User: Which surface of the YchJ family protein from Actinomycetes does this 84-residue minibinder cover?

Target: MSHPTDPCPCGSGATLEQCCGPIIDGTRAAATAEELMRSRYSAFAVLRTDPGAHAHLLRSHHPRTRPESVRAVPGLEWSGLEVVETTGGHMGDETGTVTFRAHWRATIDGRTGVQTEQSRFERRGGRWVYTDGDVTEG

Starting binder: QYHFFNRRSYYLMLRAFKDSLFGEIKSKGLKSDEDIQRFLREYRDDLRELLDAFPNPDEAKKVLGIKSEFDKMIFRLIIEEVRR

A model of the two together, with the target as the first chain:
Amino acid sequence: MSHPTDPCPCGSGATLEQCCGPIIDGTRAAATAEELMRSRYSAFAVLRTDPGAHAHLLRSHHPRTRPESVRAVPGLEWSGLEVVETTGGHMGDETGTVTFRAHWRATIDGRTGVQTEQSRFERRGGRWVYTDGDVTEG
Amino acid sequence: QYHFFNRRSYYLMLRAFKDSLFGEIKSKGLKSDEDIQRFLREYRDDLRELLDAFPNPDEAKKVLGIKSEFDKMIFRLIIEEVRR
Repeated sequence: MSHPTDPCPCGSGATLEQCCGPIIDGTRAAATAEELMRSRYSAFAVLRTDPGAHAHLLRSHHPRTRPESVRAVPGLEWSGLEVVETTGGHMGDETGTVTFRAHWRATIDGRTGVQTEQSRFERRGGRWVYTDGDVTEG
Repeated sequence: QYHFFNRRSYYLMLRAFKDSLFGEIKSKGLKSDEDIQRFLREYRDDLRELLDAFPNPDEAKKVLGIKSEFDKMIFRLIIEEVRR
């Protein structure tokens, strides 16, 4: 269960309501590709408990690559996010990339791992959307 | 259907879950159908979600990297447990 005063899952140091919450619930648009990426990570982290997360993930995904629905992966929890690098994606840009590491933990055996992704973003109708990304483990 | 940033990310995470599950079975030394099924029963809902990610068992085995005869046997028991 996610409360507005919980720390934001994206690790910014702010609370959910001060950081990703308004972007997830649609009351504020992400100003940059990084903000959108952080909000998508947070939405995935709270997907099982926050009804707005599913809608946010679909809305913020470019229609060309968008899935029909979004589901959590069984037996895994997101446990941390590190933003490694960004290219473009600022308020005045039309495209951008964000490279990040997403840490996970398996609940069955406590095993941990890291997924690294270089995600691509573009403006569509004045709003940032995720298009696709290159993913590696480790 | 996937829920990470893209389909590849989703499939890698499903494989990670499978690796943890299968690894735990091996670590506990479970070998008989009965012992494995008792273990799998505790994760039935998670296993249903895993199978639902794929259109059929053959695609699931391919993506999850299920190759050894022991792993194939575990996978068969997963299907039986979910369908009970």

Advisor: It covers a hydrophobic patch around target Phe44, Val73, Trp78 and Trp104, bordered by loops carrying Arg71, Pro74 and Ile108. The binder meets it with its N-terminal loop and first two helices. All structures and binding effects here are computed, and none is measured.

User: What does p.Leu14Phe+p.Asp46Asn+p.Glu49Asp do to the binder?

Advisor: Predicted affinity is lower, so the starting design remains the current lead. Phe14 in helix 1 and Asn46 in helix 2 keep their contacts around target Pro74, but the shorter Asp49 pairs with target Arg71 instead of Arg48. The binder's loop also loses some packing.

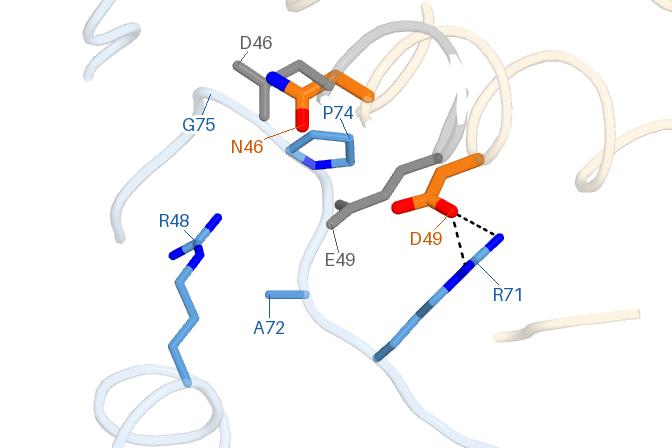
p.Glu49Asp and p.Asp46Asn near target Arg48, Arg71 and Pro74, with old side chains gray, new ones orange and target residues blue. The close-ups each come from a single predicted structure, whose polar contacts are dashed; the description keeps to bonds found in a majority of the models.

User: And p.Phe4Leu+p.Arg8Glu?

Advisor: Computed binding is essentially unchanged, and the lead stays. Leucine in the loop covers target Phe44 and Trp78 as phenylalanine does, suggesting that a ring is dispensable. Glu8 rests against target Val135, which arginine only grazes.

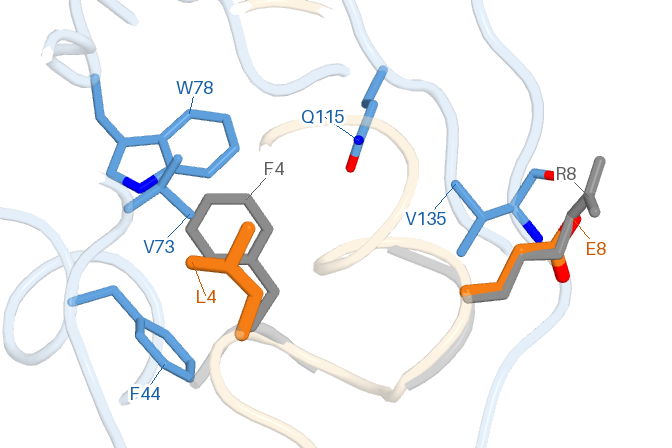
p.Phe4Leu and p.Arg8Glu beside target Phe44, Trp78 and Val135.

User: How does p.Leu14Val+p.Asp19Tyr+p.Leu21Val fare?

Advisor: The modelled interface deteriorates sharply, and the mutant is dropped. Val14 loses target Pro74 and scarcely reaches Val73, while position 19 stays peripheral. Val21 still meets target Ile108, but binder Phe17 and Glu24 no longer do. Short, branched valines may suit this helix poorly.

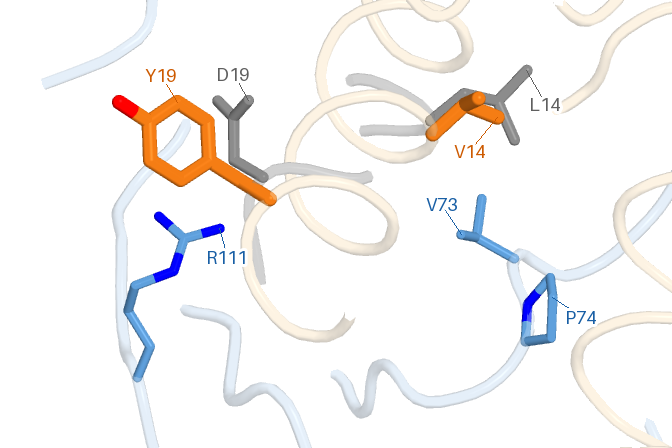
p.Leu14Val and p.Asp19Tyr with target Val73, Pro74 and Arg111.

User: What about p.Phe5Leu+p.Asp46Ser+p.Glu49Leu?

Advisor: It is expected to reduce affinity and is set aside. Binder Phe5 lies among target Met37, Arg40, Phe100, Glu117 and Tyr130, whereas leucine meets only Trp78. Ser46 largely loses target Pro74, and uncharged Leu49 cannot keep the Arg48 salt bridge. Any of these could contribute.

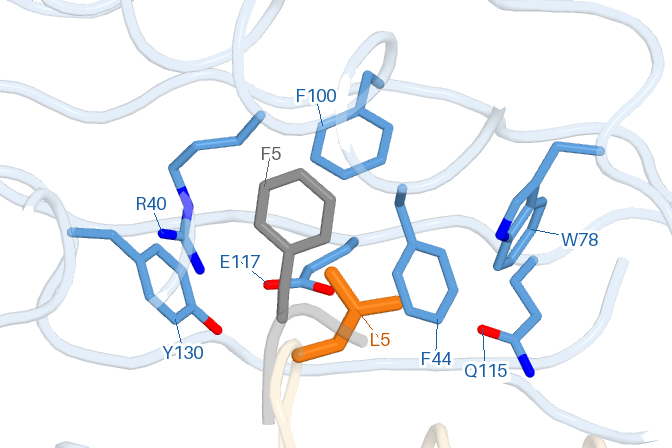
p.Phe5Leu among target Arg40, Trp78, Phe100 and Tyr130.

User: Does p.Arg8Lys+p.Leu50Glu change anything?

Advisor: Predicted affinity holds about level, so the lead is unchanged. Lys8 gains a hydrogen bond to the target's Val135 backbone, and Glu50 a salt bridge to its Arg71. Lost packing at binder His3, Phe5 and Leu12 may offset these gains.

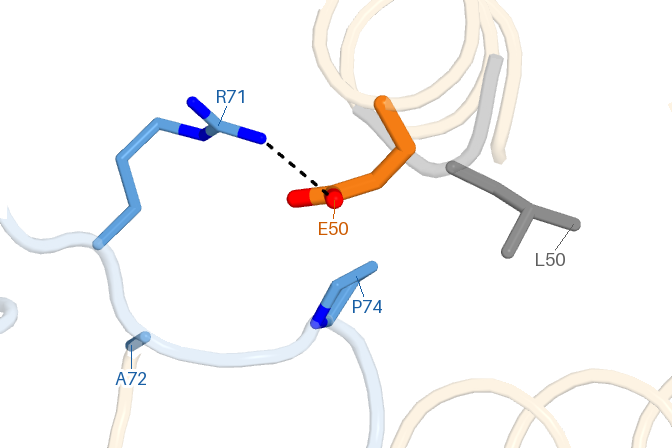
p.Leu50Glu beside target Arg71 and Pro74.

User: What follows from p.Tyr2Phe+p.Phe17Val+p.Leu21Lys?

Advisor: Computed binding goes down steeply, and the mutant is discarded. No reliable binding arrangement emerges, so its contacts are unknown. The substitutions remove a hydroxyl from a residue hydrogen-bonded to target Thr65, shrink a side chain on Pro74, and put a charge where leucine meets Ile108.

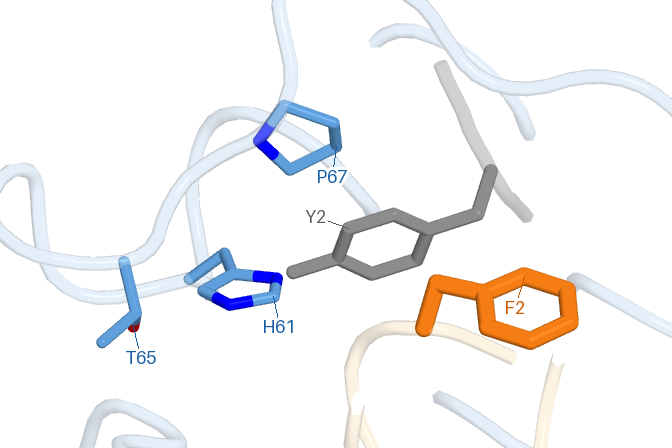
p.Tyr2Phe, overlaid on the earlier design's pose, near target His61, Thr65 and Pro67.

User: And p.Ser9Gly+p.Met13Leu?

Advisor: The modelled interface improves, making this the current lead. Gly9 gives up serine's side-chain hydrogen bond to target Gln115 and its contact with Val135, but keeps the backbone bond. Leu13 occupies methionine's pocket of target Val73, Leu76, Trp78, Trp104 and Gln115. Less flexible leucine might settle there more readily, though the contacts do not explain the gain.

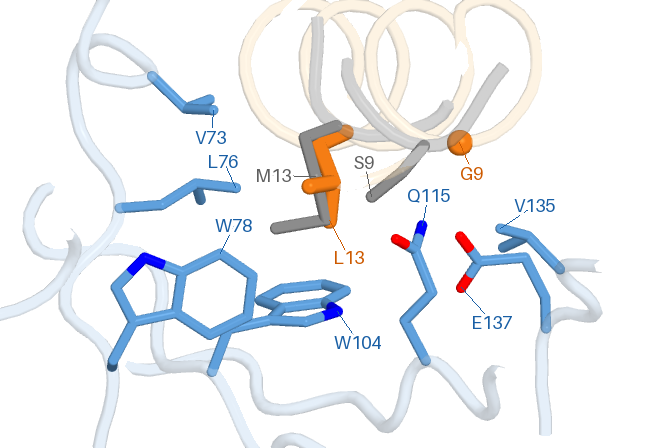
p.Met13Leu and p.Ser9Gly against target Val73, Trp78, Trp104 and Gln115.

User: What happens with p.Phe4Asn+p.Glu24Thr+p.Met73Gln?

Advisor: This is expected to enhance affinity, and it becomes the current lead. Asn4 loses target Phe100, keeps Phe44 and adds a hydrogen bond to the Arg71 backbone. Thr24 stays on target Ile108 while removing a negative charge near Asp109. Binder position 73, in helix 4, makes no lasting contact either way. The new bond and reduced repulsion are both plausible causes.

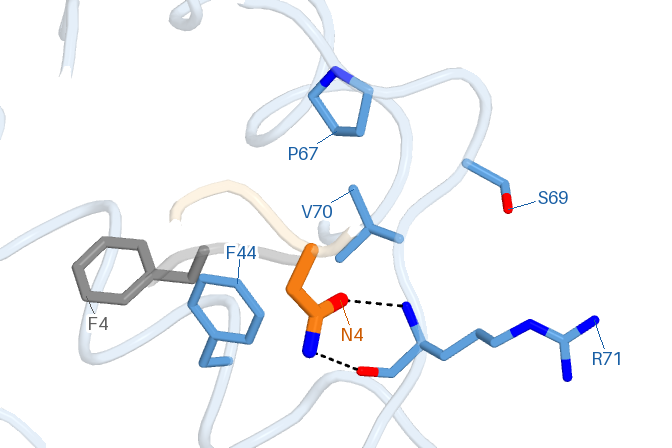
p.Phe4Asn near target Phe44 and Arg71, with the old binder overlaid on the new pose.

User: How about p.Asn6Tyr+p.Tyr10Gly+p.Tyr43Phe?

Advisor: Predicted affinity is much lower, so the lead stands. Tyr6 abandons asparagine's hydrogen bond to the target's Gly133 backbone and lies against Arg71. Gly10 loses target Val73 and may loosen helix 1, while Phe43 keeps Ile108. Binder Asn4 loses its contacts too.

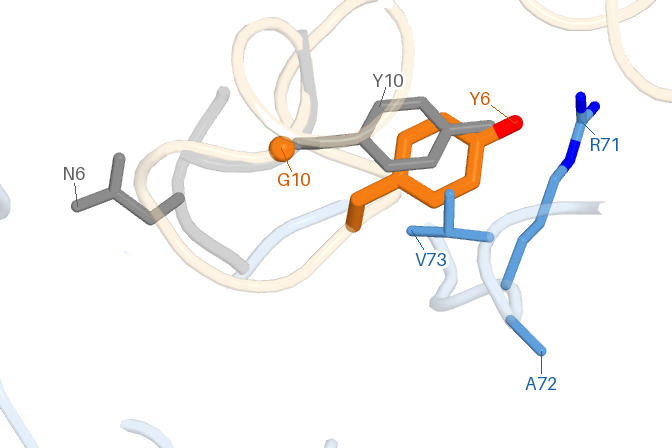
p.Asn6Tyr and p.Tyr10Gly near target Arg71 and Val73, with the old binder overlaid on the new pose.

User: And p.Leu12Asn+p.Phe17Val+p.Leu50Val?

Advisor: Computed binding hardly moves, and the lead is retained. Asn12 slips away from target Glu137. Val17 keeps target Gly75 and Leu76 but loses Pro74, which Val50 now contacts. Valine is tolerated at 17 here, hinting that the earlier collapse involves binder position 2 or 21.

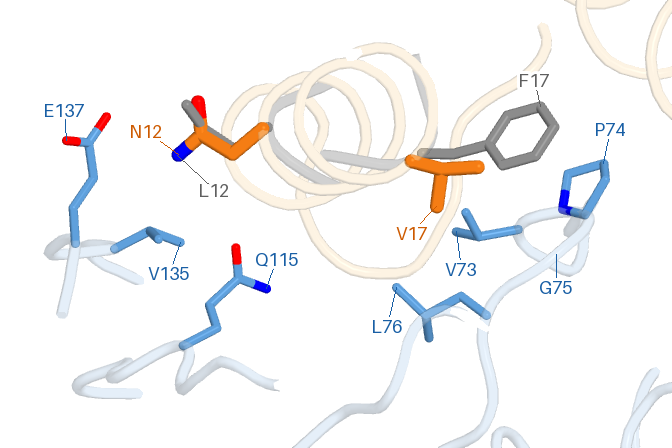
p.Phe17Val and p.Leu12Asn with target Pro74, Leu76 and Glu137.

User: What does p.Leu14Ala+p.Phe17Met+p.Leu50Asn do?

Advisor: It is predicted to impair binding and is not kept. Ala14 loses target Pro74, and Met17 turns from that proline toward Trp104 and Ala106. Asn50 reaches the proline, apparently without compensating, and binder Asn4 loses its hydrogen bond.

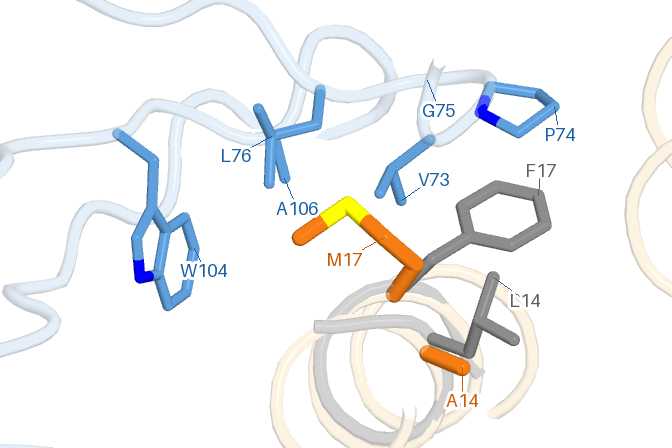
p.Phe17Met and p.Leu14Ala near target Pro74, Trp104 and Ala106.

User: What about p.Asn4Gln+p.Ala16Asp+p.Phe17Tyr?

Advisor: Predicted affinity is about the same, leaving the lead in place. Gln4, another amide, preserves the bond to the target's Arg71 backbone, and Tyr17 matches phenylalanine's contacts. Asp16 stays against target Trp104, despite bringing a like charge near Glu137.

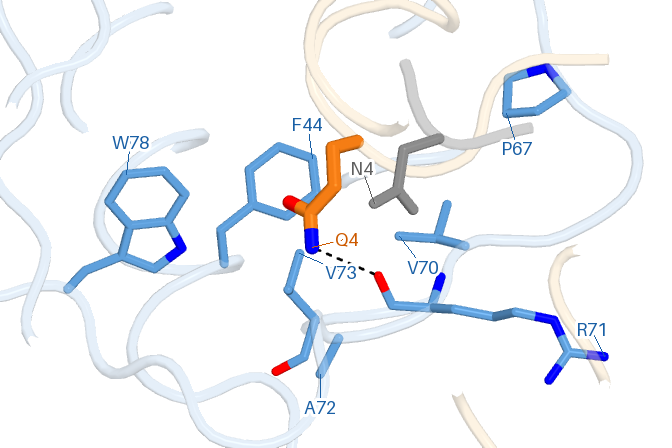
p.Asn4Gln beside target Phe44 and Arg71.

User: And p.Phe5Met+p.Leu13Tyr+p.Ala16Asp?

Advisor: Computed binding goes down greatly, so the lead stays. Met5 loses target Phe44 and Tyr130. Tyr13 leaves both target tryptophans and hydrogen-bonds to Glu137, while Asp16 trades Trp104 for an Arg111 salt bridge. The binder shifts, perhaps because tyrosine is too bulky for the pocket. Asp16 is tolerated in the previous mutant, pointing toward positions 5 and 13.

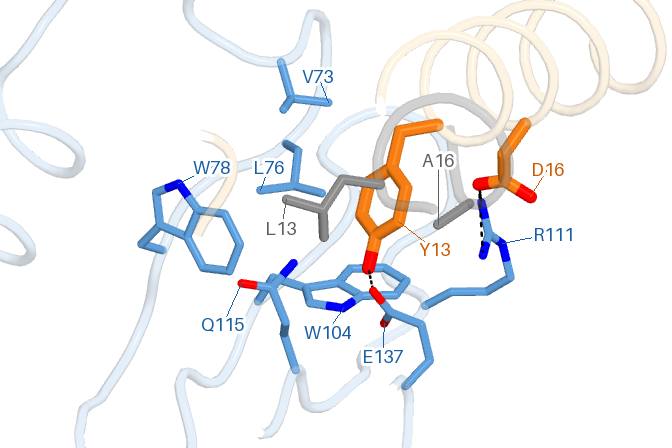
p.Leu13Tyr and p.Ala16Asp among target Trp78, Trp104, Arg111 and Glu137.

User: How does p.Asn4Ile+p.Asp19Glu+p.Leu50Asn compare?

Advisor: The modelled interface deteriorates, and the mutant is passed over. Ile4 gains target Trp78, but its nonpolar side chain cannot bond to the Arg71 backbone. Glu19 remains peripheral. Asn50 bonds to the target's Pro74 backbone, while binder Leu14 and Phe17 lose that proline.

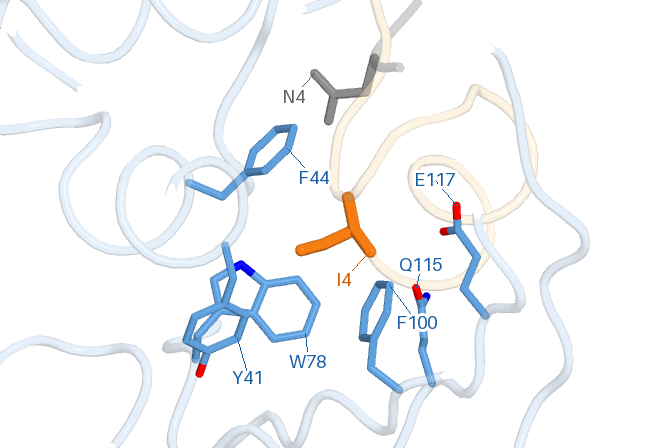
p.Asn4Ile near target Phe44 and Trp78, with the old binder overlaid on the new pose.

User: What comes of p.Thr24Ala+p.Phe39Tyr?

Advisor: Predicted affinity is lower, and the lead holds. Binder Thr24 and Phe39 both rest on target Ile108, which their replacements only brush. Alanine is probably too short, and tyrosine's hydroxyl may suit this nonpolar contact poorly.

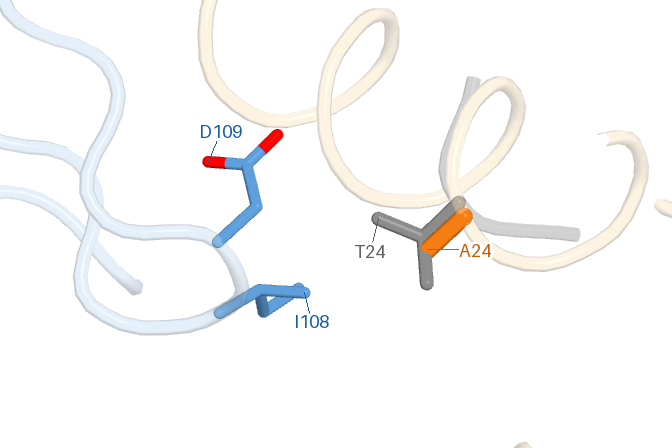
p.Thr24Ala beside target Ile108 and Asp109.

User: And p.Asn4Phe+p.Ala16Tyr+p.Ser20Asn?

Advisor: It is expected to reduce affinity greatly and is not adopted. Phe4 gains target Val73 and Trp78 but forfeits the Arg71 bond. Tyr16 swaps its backbone bond to target Arg111 for a bond to Glu137, while Asn20 keeps serine's bond to Asp109. Crowding at 16 is possible, but the contacts leave the size of the drop unexplained.

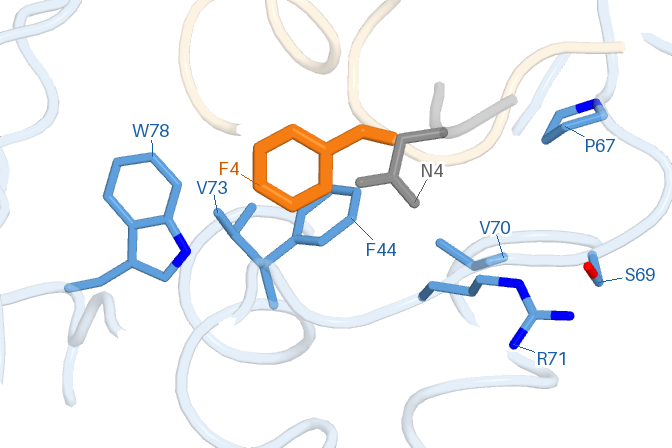
p.Asn4Phe among target Phe44, Arg71, Val73 and Trp78.

User: Which design is best overall?

Advisor: The one carrying p.Phe4Asn+p.Ser9Gly+p.Met13Leu+p.Glu24Thr+p.Met73Gln. Its predicted affinity is far higher than the starting design's, and its interface is modelled with confidence.

Final binder: QYHNFNRRGYYLLLRAFKDSLFGTIKSKGLKSDEDIQRFLREYRDDLRELLDAFPNPDEAKKVLGIKSEFDKQIFRLIIEEVRR

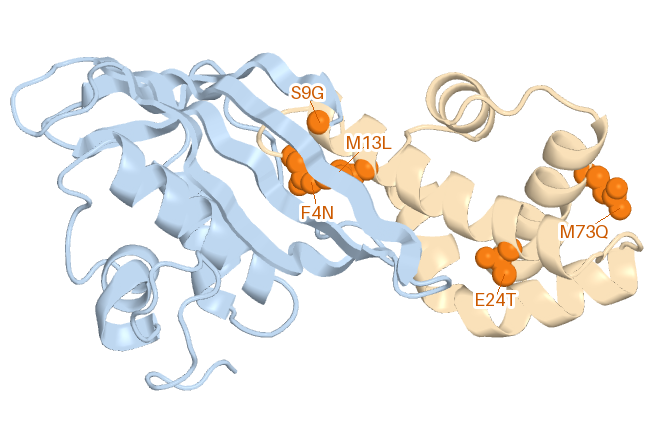
The final complex, with the target pale blue, the binder pale orange and side chains differing from the start as orange spheres.

User: What does this target want from a binder?

Advisor: The predictions favor a hydrophobic core with hydrogen bonds at its edges, although grouped substitutions make each preference an inference. On the binder, that means leucine at 13 in the tryptophan pocket, Phe5 on target Phe44 and Tyr130, and Tyr10 and Leu14 along target Val73 and Pro74. An amide at 4 and Asn6 bond to the target's backbone, and Glu49 pairs with its Arg48. Near target Ile108, the predictions favor keeping Leu21 and Phe39, with uncharged threonine at 24. Binder positions 8 and 17 allow some variety.

They disfavor bulky rings at binder positions 6, 13 and 16, replacing Phe5, Leu14 or Leu21, and stripping side chains back at 10 or 24. New polar contacts seem a poor trade when they cost hydrophobic packing.